Designing a Minibinder for a T9SS Type A Sorting Domain

An arginine on a β-strand, with phenylalanines nearby, marks the binding site on the target, a T9SS type A sorting domain-containing protein from Porphyromonas. All structures and binding effects described here are model predictions, and experiments might show otherwise.

Target sequence: MSSIIATGEEPSEEERDEPKEFNEILGDTQIRLYPNSVESVLTISIGSLEDKGKYAIFNMHGSLVLQGSLNHGDTKVDMSRLPAGNYAMRLFIGKEQSTWKIIKK

Starting design, a helical minibinder of 94 residues: SEFERNLAEFKRLLKEAKEAKSEEEREELMKKAAELAEILREAAEEGEKENMEILDKYGDLMSEEEYEKILRMVEKYNQVIVMVGFSPEEKLAQ

This is the structural model for those sequences.
């Protein structure tokens, strides 16, 4: 098993809108996701992408609501038209995959 | 199979938690559901990966019917992964 469901860190007592990020090494690929609570745009930052990469975002009912290709470096995912709520994002890079919970504000 | 039995039990626990009469009963059922969710996630991730590899390596060598059957298995595993990625509380709130 190479995948982990991850959630963002809780903000400290000093509440703020600073981006927080998730980090994972999937296979040989560094992945960063930010912010962990999205108002409009989620950034998927890939350190080194040697294989084909894709993302897919599902709502709580399991319906696919967004998908696209991953880029070396930053992929910007426009979530501005999605209703506020919880989403699951699935990342596929080569033979590896991970799943992330995304909070849309 | 054990995966299918666990999935059925997970769904049963959520249904019973939704209908529970006391907070204590609901919390116990949700705790059991969370434990199964982790087992299901691991199994579904492995099943999805294995079947996606089969499609990648052998998709051109199989009939359309065989391809679609494996694709439906991949989609089933994906749906389980997505479903168990949300907490039982989130699922009950719908």
């Amino acid at each position: 098993m190479s995948s982990i469901i991850a959630t963002g860190e809780e903000p400290s007592e000093e509440e703020r809108d600073e981006p927080k990020e998730f980090n994972e090494i999937l296979g040989d690929t560094q992945i960063r996701l930010y912010p962990n609570s999205v108002e409009s745009v989620l950034t998927i930052s890939i350190g080194s992408l040697e294989d084909k990469g894709k993302y897919a975002i599902f709502n709580m009912h399991g319906s696919l609501v967004l998908q696209g290709s991953l880029n070396h470096g930053d992929t910007k995912v426009d979530m501005s038209r999605l209703p506020a709520g919880n989403y699951a994002m699935r990342l596929f890079i080569g033979k590896e995959q991970s799943t992330w919970k995304i909070i849309k504000k | 199979s054990e995966f299918e039995r666990n999935l059925a039990e997970f769904k049963r626990l959520l249904k019973e938690a939704k209908e529970a009469k006391s907070e204590e009963e609901r919390e116990e059922l949700m705790k059991k559901a969370a434990e199964l969710a982790e087992i299901l996630r691991e199994a579904a991730e492995e099943g999805e990966k294995e079947n996606m590899e089969i499609l990648d390596k052998y998709g051109d060598l199989m009939s359309e019917e065989e391809y679609e059957k494996i694709l439906r298995m991949v989609e089933k595993y994906n749906q389980v992964i997505v479903m168990v990625g949300f907490s039982p509380e989130e699922k009950l709130a719908q």

That arginine, the target's Arg90, meets the binder's Glu48, Asn78, Ile81 and Val82, while the binder's Phe86 lies against neighbouring strand and loop residues. Each mutant is compared with the baseline, the best design up to that point, and all edits refer to binder positions.

1. G47N replaces a helix 2 glycine that has no lasting contact with the target. What it produces is weaker predicted binding. The mutant cannot be placed on the target with confidence; the larger side chain may crowd the binder's own helices.

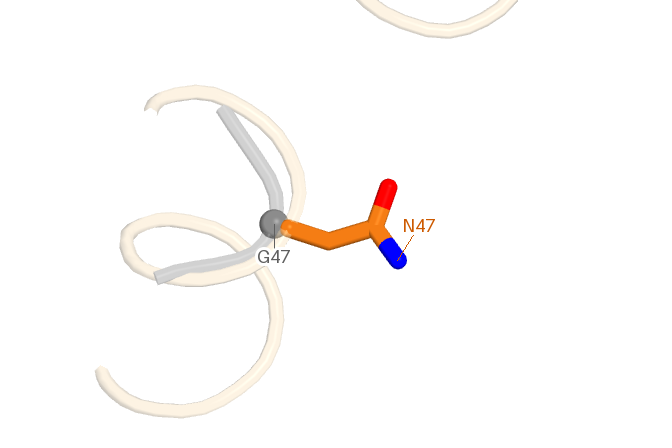
G47N overlaid on the baseline pose, with the old side chain gray and the new one orange; target residues, blue in these close-ups, are too distant to appear. Here and below, any dashes link polar atoms that lie close in one sampled model; the text counts only contacts that most of the models share.

2. I54K changes another helix 2 residue that stays clear of the target. Introducing it is predicted to lower binding. No reliable binding mode emerges, perhaps because a charged lysine cannot replace the isoleucine's packing within the binder.

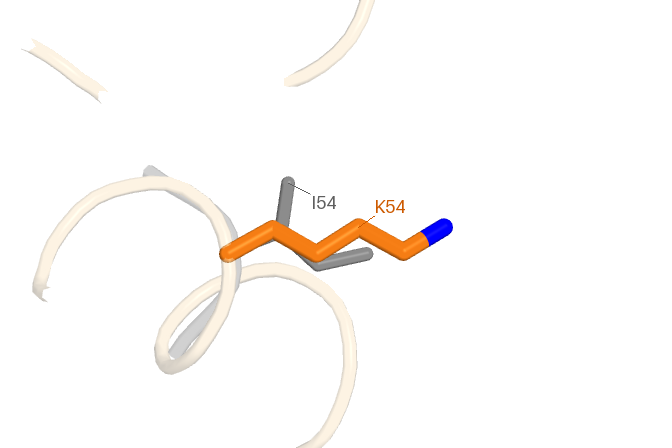
I54K overlaid on the baseline pose, with no target residue nearby.

3. F86L alters the loop phenylalanine that rests against the target's Asn59, Met60, Asn86, Tyr87 and Ala88. In this mutant, the binder's modelled hold is weaker. Its placement becomes uncertain, suggesting that leucine, though hydrophobic, is no substitute for a flat ring here.

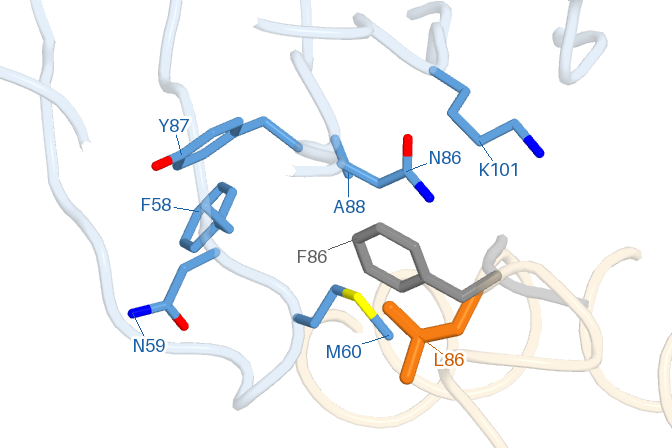
F86L overlaid on the baseline pose, near the target's Met60, Asn86, Tyr87 and Ala88.

4. R41T removes a helix 2 arginine with no persistent target contact. The result is much weaker predicted binding, with no dependable docked arrangement. Contacts do not explain this, although β-branched threonine generally suits a helix less well than arginine.

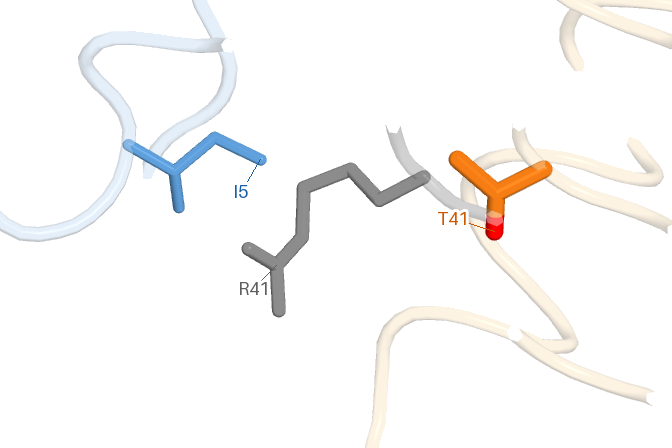
R41T beside the target's Ile5.

5. K49H edits a helix 2 lysine that only brushes the target's Lys95. Introducing histidine is expected to lower binding sharply. The binder no longer docks convincingly, so lysine's reach or charge may matter more than its faint contact suggests.

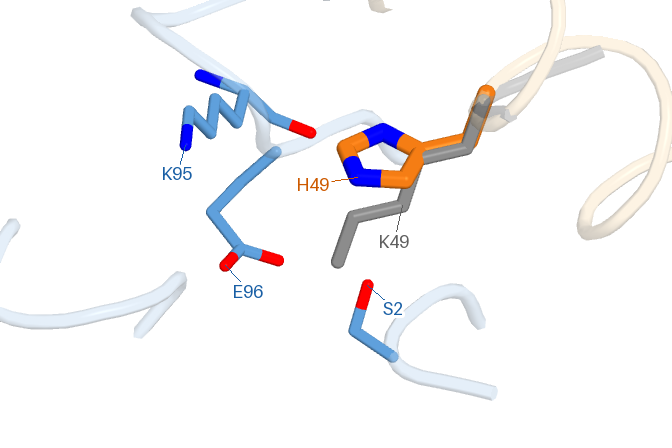
K49H overlaid on the baseline pose, near the target's Ser2, Lys95 and Glu96.

6. K49E reverses the charge of the same lysine beside the target's Lys95. The computed hold on the target is much weaker, and the placement is again unresolved. Both replacements give up a positive charge, which may complement the target's nearby Glu96 or the binder's own acidic surface.

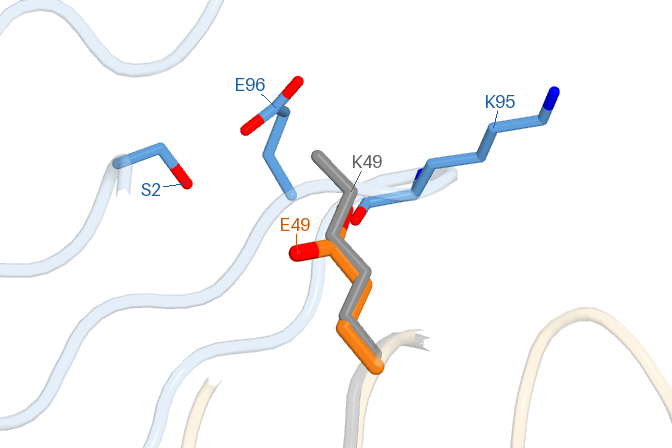
K49E overlaid on the baseline pose, near the target's Ser2, Lys95 and Glu96.

7. Q79I replaces a helix 3 glutamine that lies against the target's Gly62 and hydrogen-bonds to its backbone. This produces weaker predicted binding. No trustworthy complex forms, plausibly because isoleucine offers nothing to an exposed polar backbone.

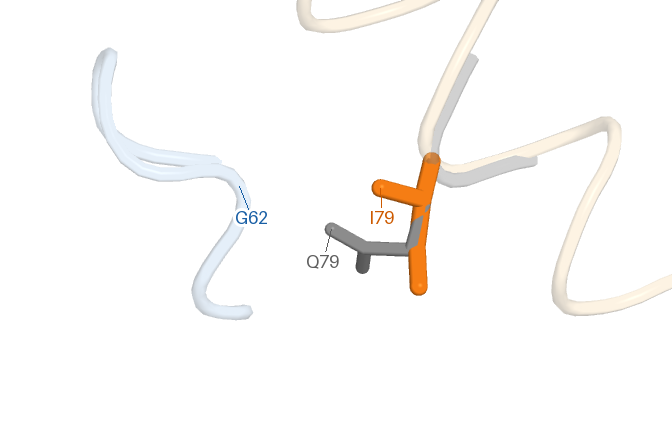
Q79I beside the target's Gly62.

8. F10Y adds a hydroxyl to a helix 1 ring with no steady target contact. Introducing it is predicted to raise binding, and the mutant becomes the baseline. Tyr10 also stays off the target, while the binder's Asn78 stops packing against the target's Phe58. These contacts do not explain the gain, which may arise within the binder.

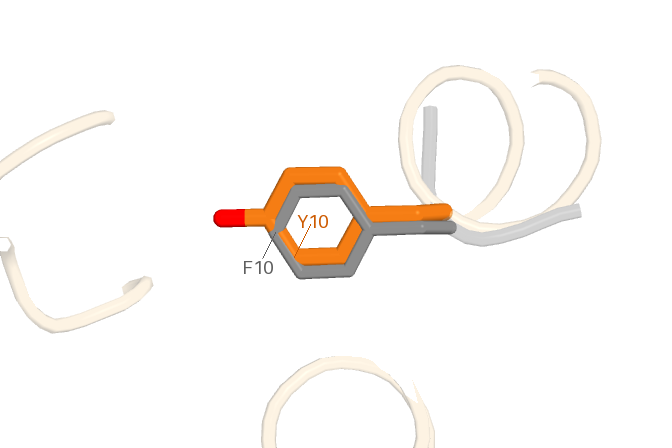
F10Y, with no target residue close enough to show.

9. K91L changes a helix 4 lysine that grazes the target's Met60. In this mutant the modelled hold is much stronger, and the edit joins F10Y in the baseline. Leu91 touches Met60 just as lightly, so no new contact accounts for the improvement. A nonpolar, helix-favoring residue may be a better neighbour for methionine, or may steady helix 4.

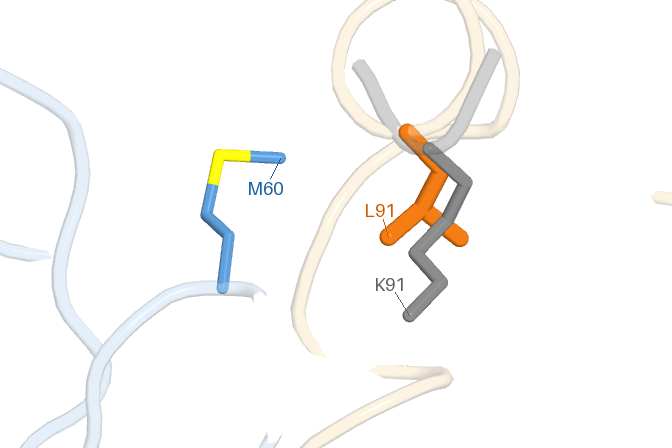
K91L beside the target's Met60.

10. F86W enlarges the ring that, in the current baseline, contacts the target's Met60, Asn86, Tyr87, Ala88 and Lys101. The outcome is far weaker predicted binding. Tryptophan reaches the same residues, but the binder's Gln79 loses its hydrogen bond to Gly62, and its Glu90 no longer packs against Lys101. The extra bulk probably displaces the surrounding interface.

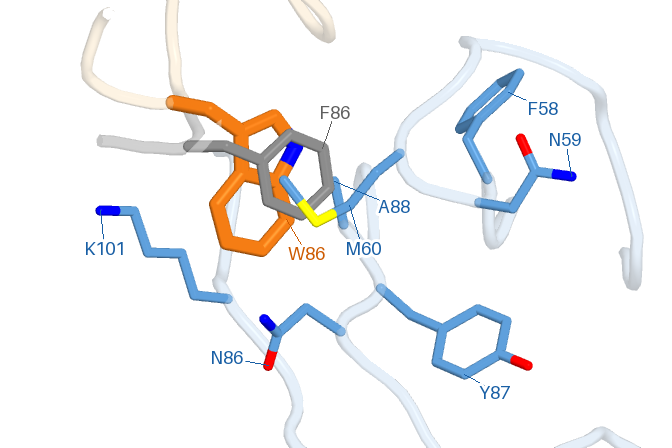
F86W among the target's Met60, Asn86, Tyr87, Ala88 and Lys101.

11. E48I removes the helix 2 glutamate that forms a salt bridge with the target's Arg90. Introducing isoleucine is expected to lower binding greatly. The binder finds no well-defined position, consistent with the arginine needing an acidic partner.

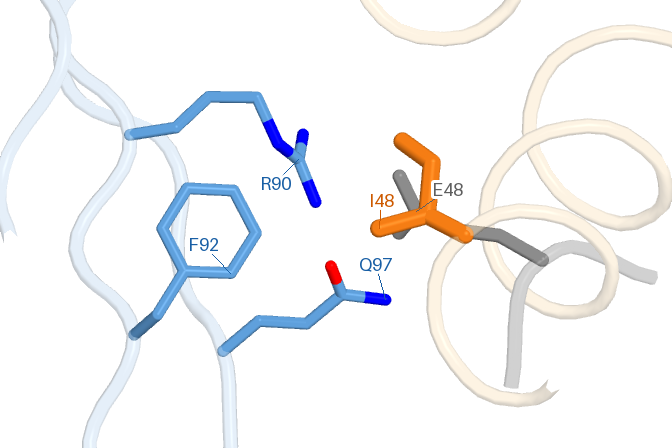
E48I near the target's Arg90, Phe92 and Gln97.

12. F86M puts a flexible chain in place of the ring spanning the target's Met60, Ala88 and their neighbours. The computed hold is much weaker. Met86 makes no stable contact and the binder shifts, bringing its Glu48, Lys49 and Leu71 against the target's Arg90, Phe92 and Leu64, respectively. Its Asn78 and Ile81 lose their interactions with Arg90, and Gln79 its bond to Gly62, which suggests that the ring anchors the whole arrangement.

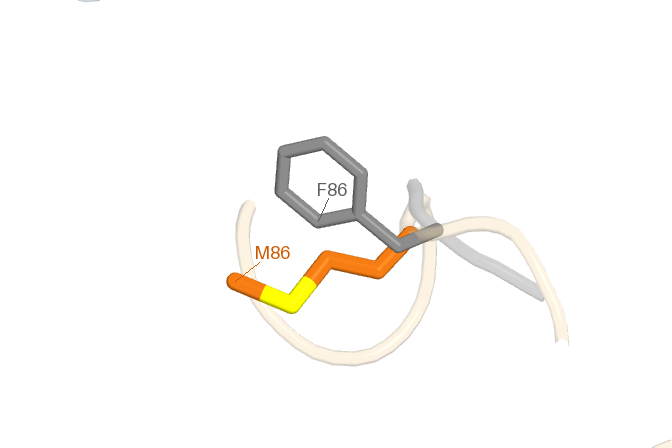
F86M with the previous binder overlaid on the new pose and no target residue nearby.

13. L91F enlarges the leucine that lightly touches the target's Met60. What it produces is much weaker predicted binding. Phe91 packs against Met60 and the binder's Val82 gains contact with Gly62, but Gln79 loses its hydrogen bond there. The ring may gain its closer contact at the expense of the fit nearby.

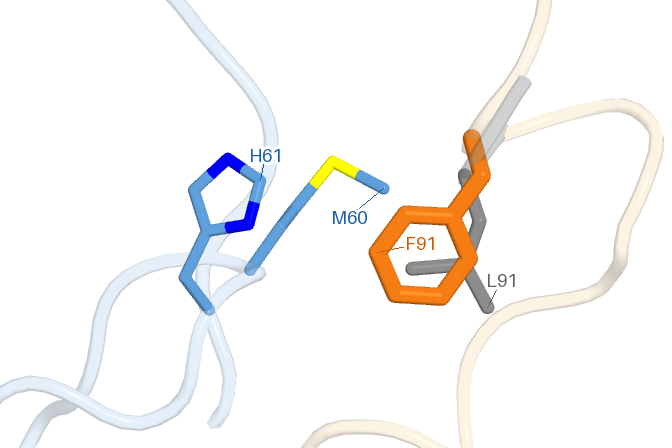
L91F beside the target's Met60 and His61.

14. E45Q neutralizes a helix 2 glutamate that, in this baseline, packs against and hydrogen-bonds to the target's Ser3. Introducing it is predicted to lower binding. Gln45 leaves Ser3 and merely skims the target's Gln97, so the carboxylate seems a better polar partner here than an amide.

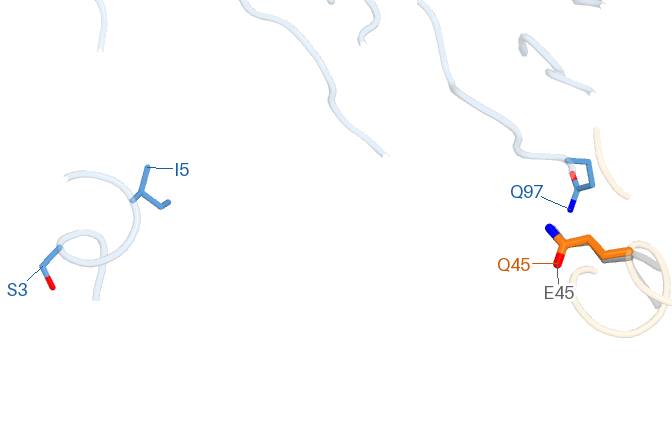
E45Q near the target's Ser3, Ile5 and Gln97.

15. F86R brings a positive charge to the ring's position against the target's Met60, Ala88 and Lys101. In this mutant the modelled hold is weaker. Arg86 keeps no regular contact and the binder moves: its Glu48 meets the target's Phe92, Met52 meets Lys54, and Lys49 hydrogen-bonds to the Lys95 backbone. Its Gln79–Gly62 bond and its Ile81–Arg90 and Val82–Phe58 packing disappear. Arginine probably fits poorly on a partly nonpolar patch bordered by lysine.

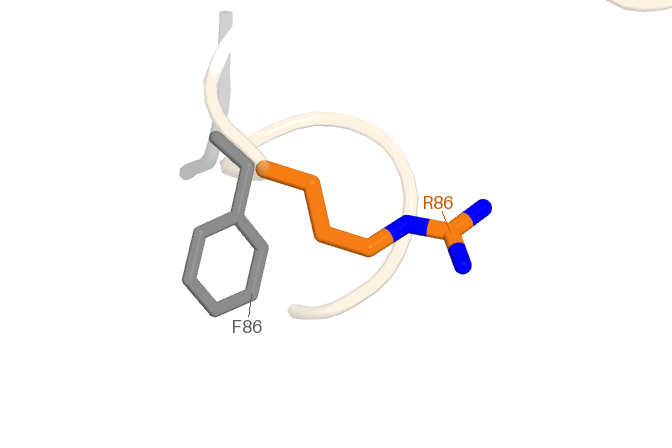
F86R with the previous binder overlaid on the new pose and no target residue nearby.

16. F86Y adds a hydroxyl to the same ring, which lies along the target's Asn86, Tyr87 and Ala88. This yields far weaker predicted binding, and the docking is uncertain. The patch may have neither room nor a partner for the hydroxyl; together, the replacements suggest that it selects for phenylalanine's exact shape and nonpolar character.

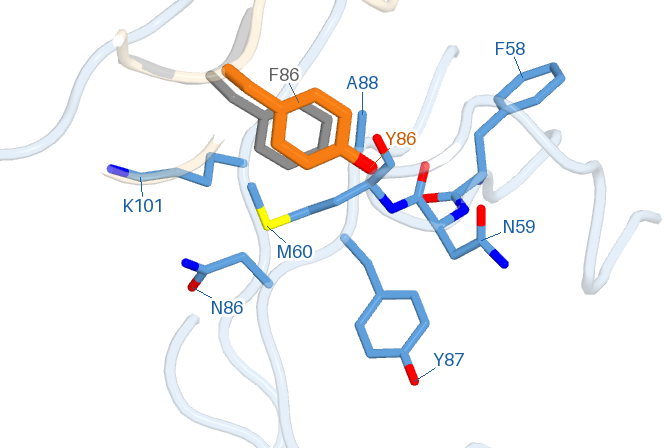
F86Y overlaid on the baseline pose, near the target's Met60, Asn86, Tyr87, Ala88 and Lys101.

17. G85A adds a methyl group to a helix 3 glycine in marginal contact with the target's Ile5 and Lys101. Introducing it is expected to raise binding, and the edit is carried into the baseline. Ala85 lightly touches the target's Ala88, Thr99 and Lys101. It may fill a small gap while stiffening the helix just before the binder's Phe86.

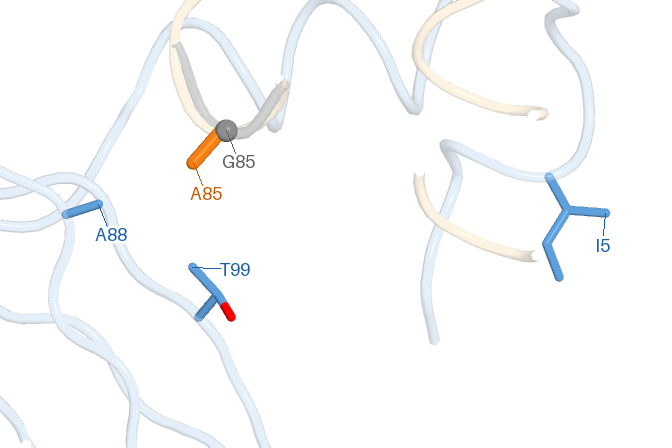
G85A near the target's Ile5, Ala88 and Thr99.

18. E48L substitutes leucine for the glutamate paired with the target's Arg90. The computed hold is much weaker. Leu48 packs against the target's Gln97, which the binder's Glu45 ceases to pack against, and Phe86 gains contact with the target's Asn59. As with isoleucine, the likely cost is the salt bridge, which nonpolar contact does not repay.

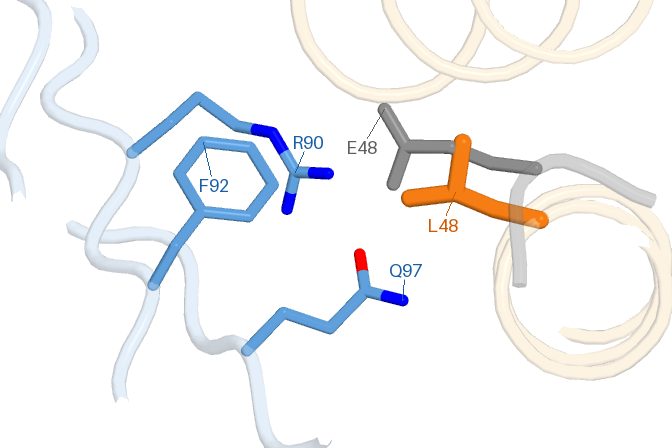
E48L near the target's Arg90, Phe92 and Gln97.

The best design carries F10Y, G85A and K91L. It is predicted to bind far better than the starting design, and its interface is modelled with confidence.

Final design: SEFERNLAEYKRLLKEAKEAKSEEEREELMKKAAELAEILREAAEEGEKENMEILDKYGDLMSEEEYEKILRMVEKYNQVIVMVAFSPEELLAQ

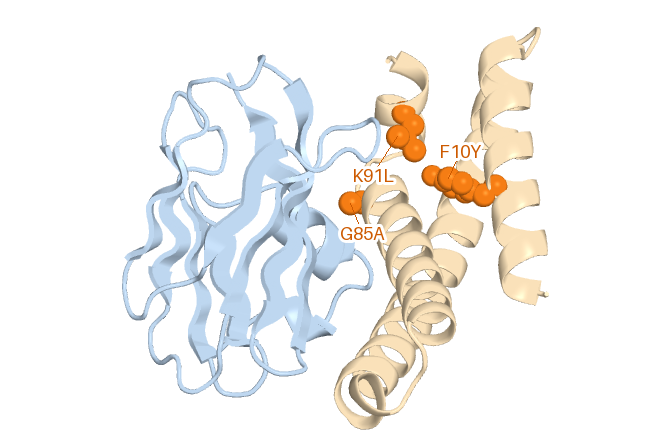
The final complex, with the target pale blue, the binder pale orange and the side chains that differ from the start shown as orange spheres.

The predictions favor a binder that surrounds the target's Arg90 with an acidic partner, a hydrogen-bonding amide and nonpolar packing. Glu48 supplies the salt bridge and Asn78 the hydrogen bond, while Ile81 and Val82 cover the arginine and reach the target's Thr99 and Phe58, respectively. Of these positions, only 48 is tested by an edit. The other apparent anchor is the binder's Phe86, set against the target's Met60, Asn86, Tyr87, Ala88 and Lys101; every aliphatic, charged or larger aromatic replacement tried lowers predicted binding.

Around these anchors, the binder's Glu45 hydrogen-bonds to the target's Gln97, its Glu90 pairs with Lys101, and its Gln94 rests on Met60. The models prefer alanine to glycine at binder position 85, leucine to lysine or phenylalanine at 91, and tyrosine to phenylalanine at 10, away from the interface. They also prefer glutamine to isoleucine at 79, although its bond to Gly62 is not among the final design's main contacts.

The predictions argue against removing the charge of the binder's Glu45, Glu48 or Lys49, and against adding bulk simply to gain contact. They also counsel care with its Arg41, Gly47 and Ile54, where the edits tried weaken modelled binding even though these residues have no steady contact with the target.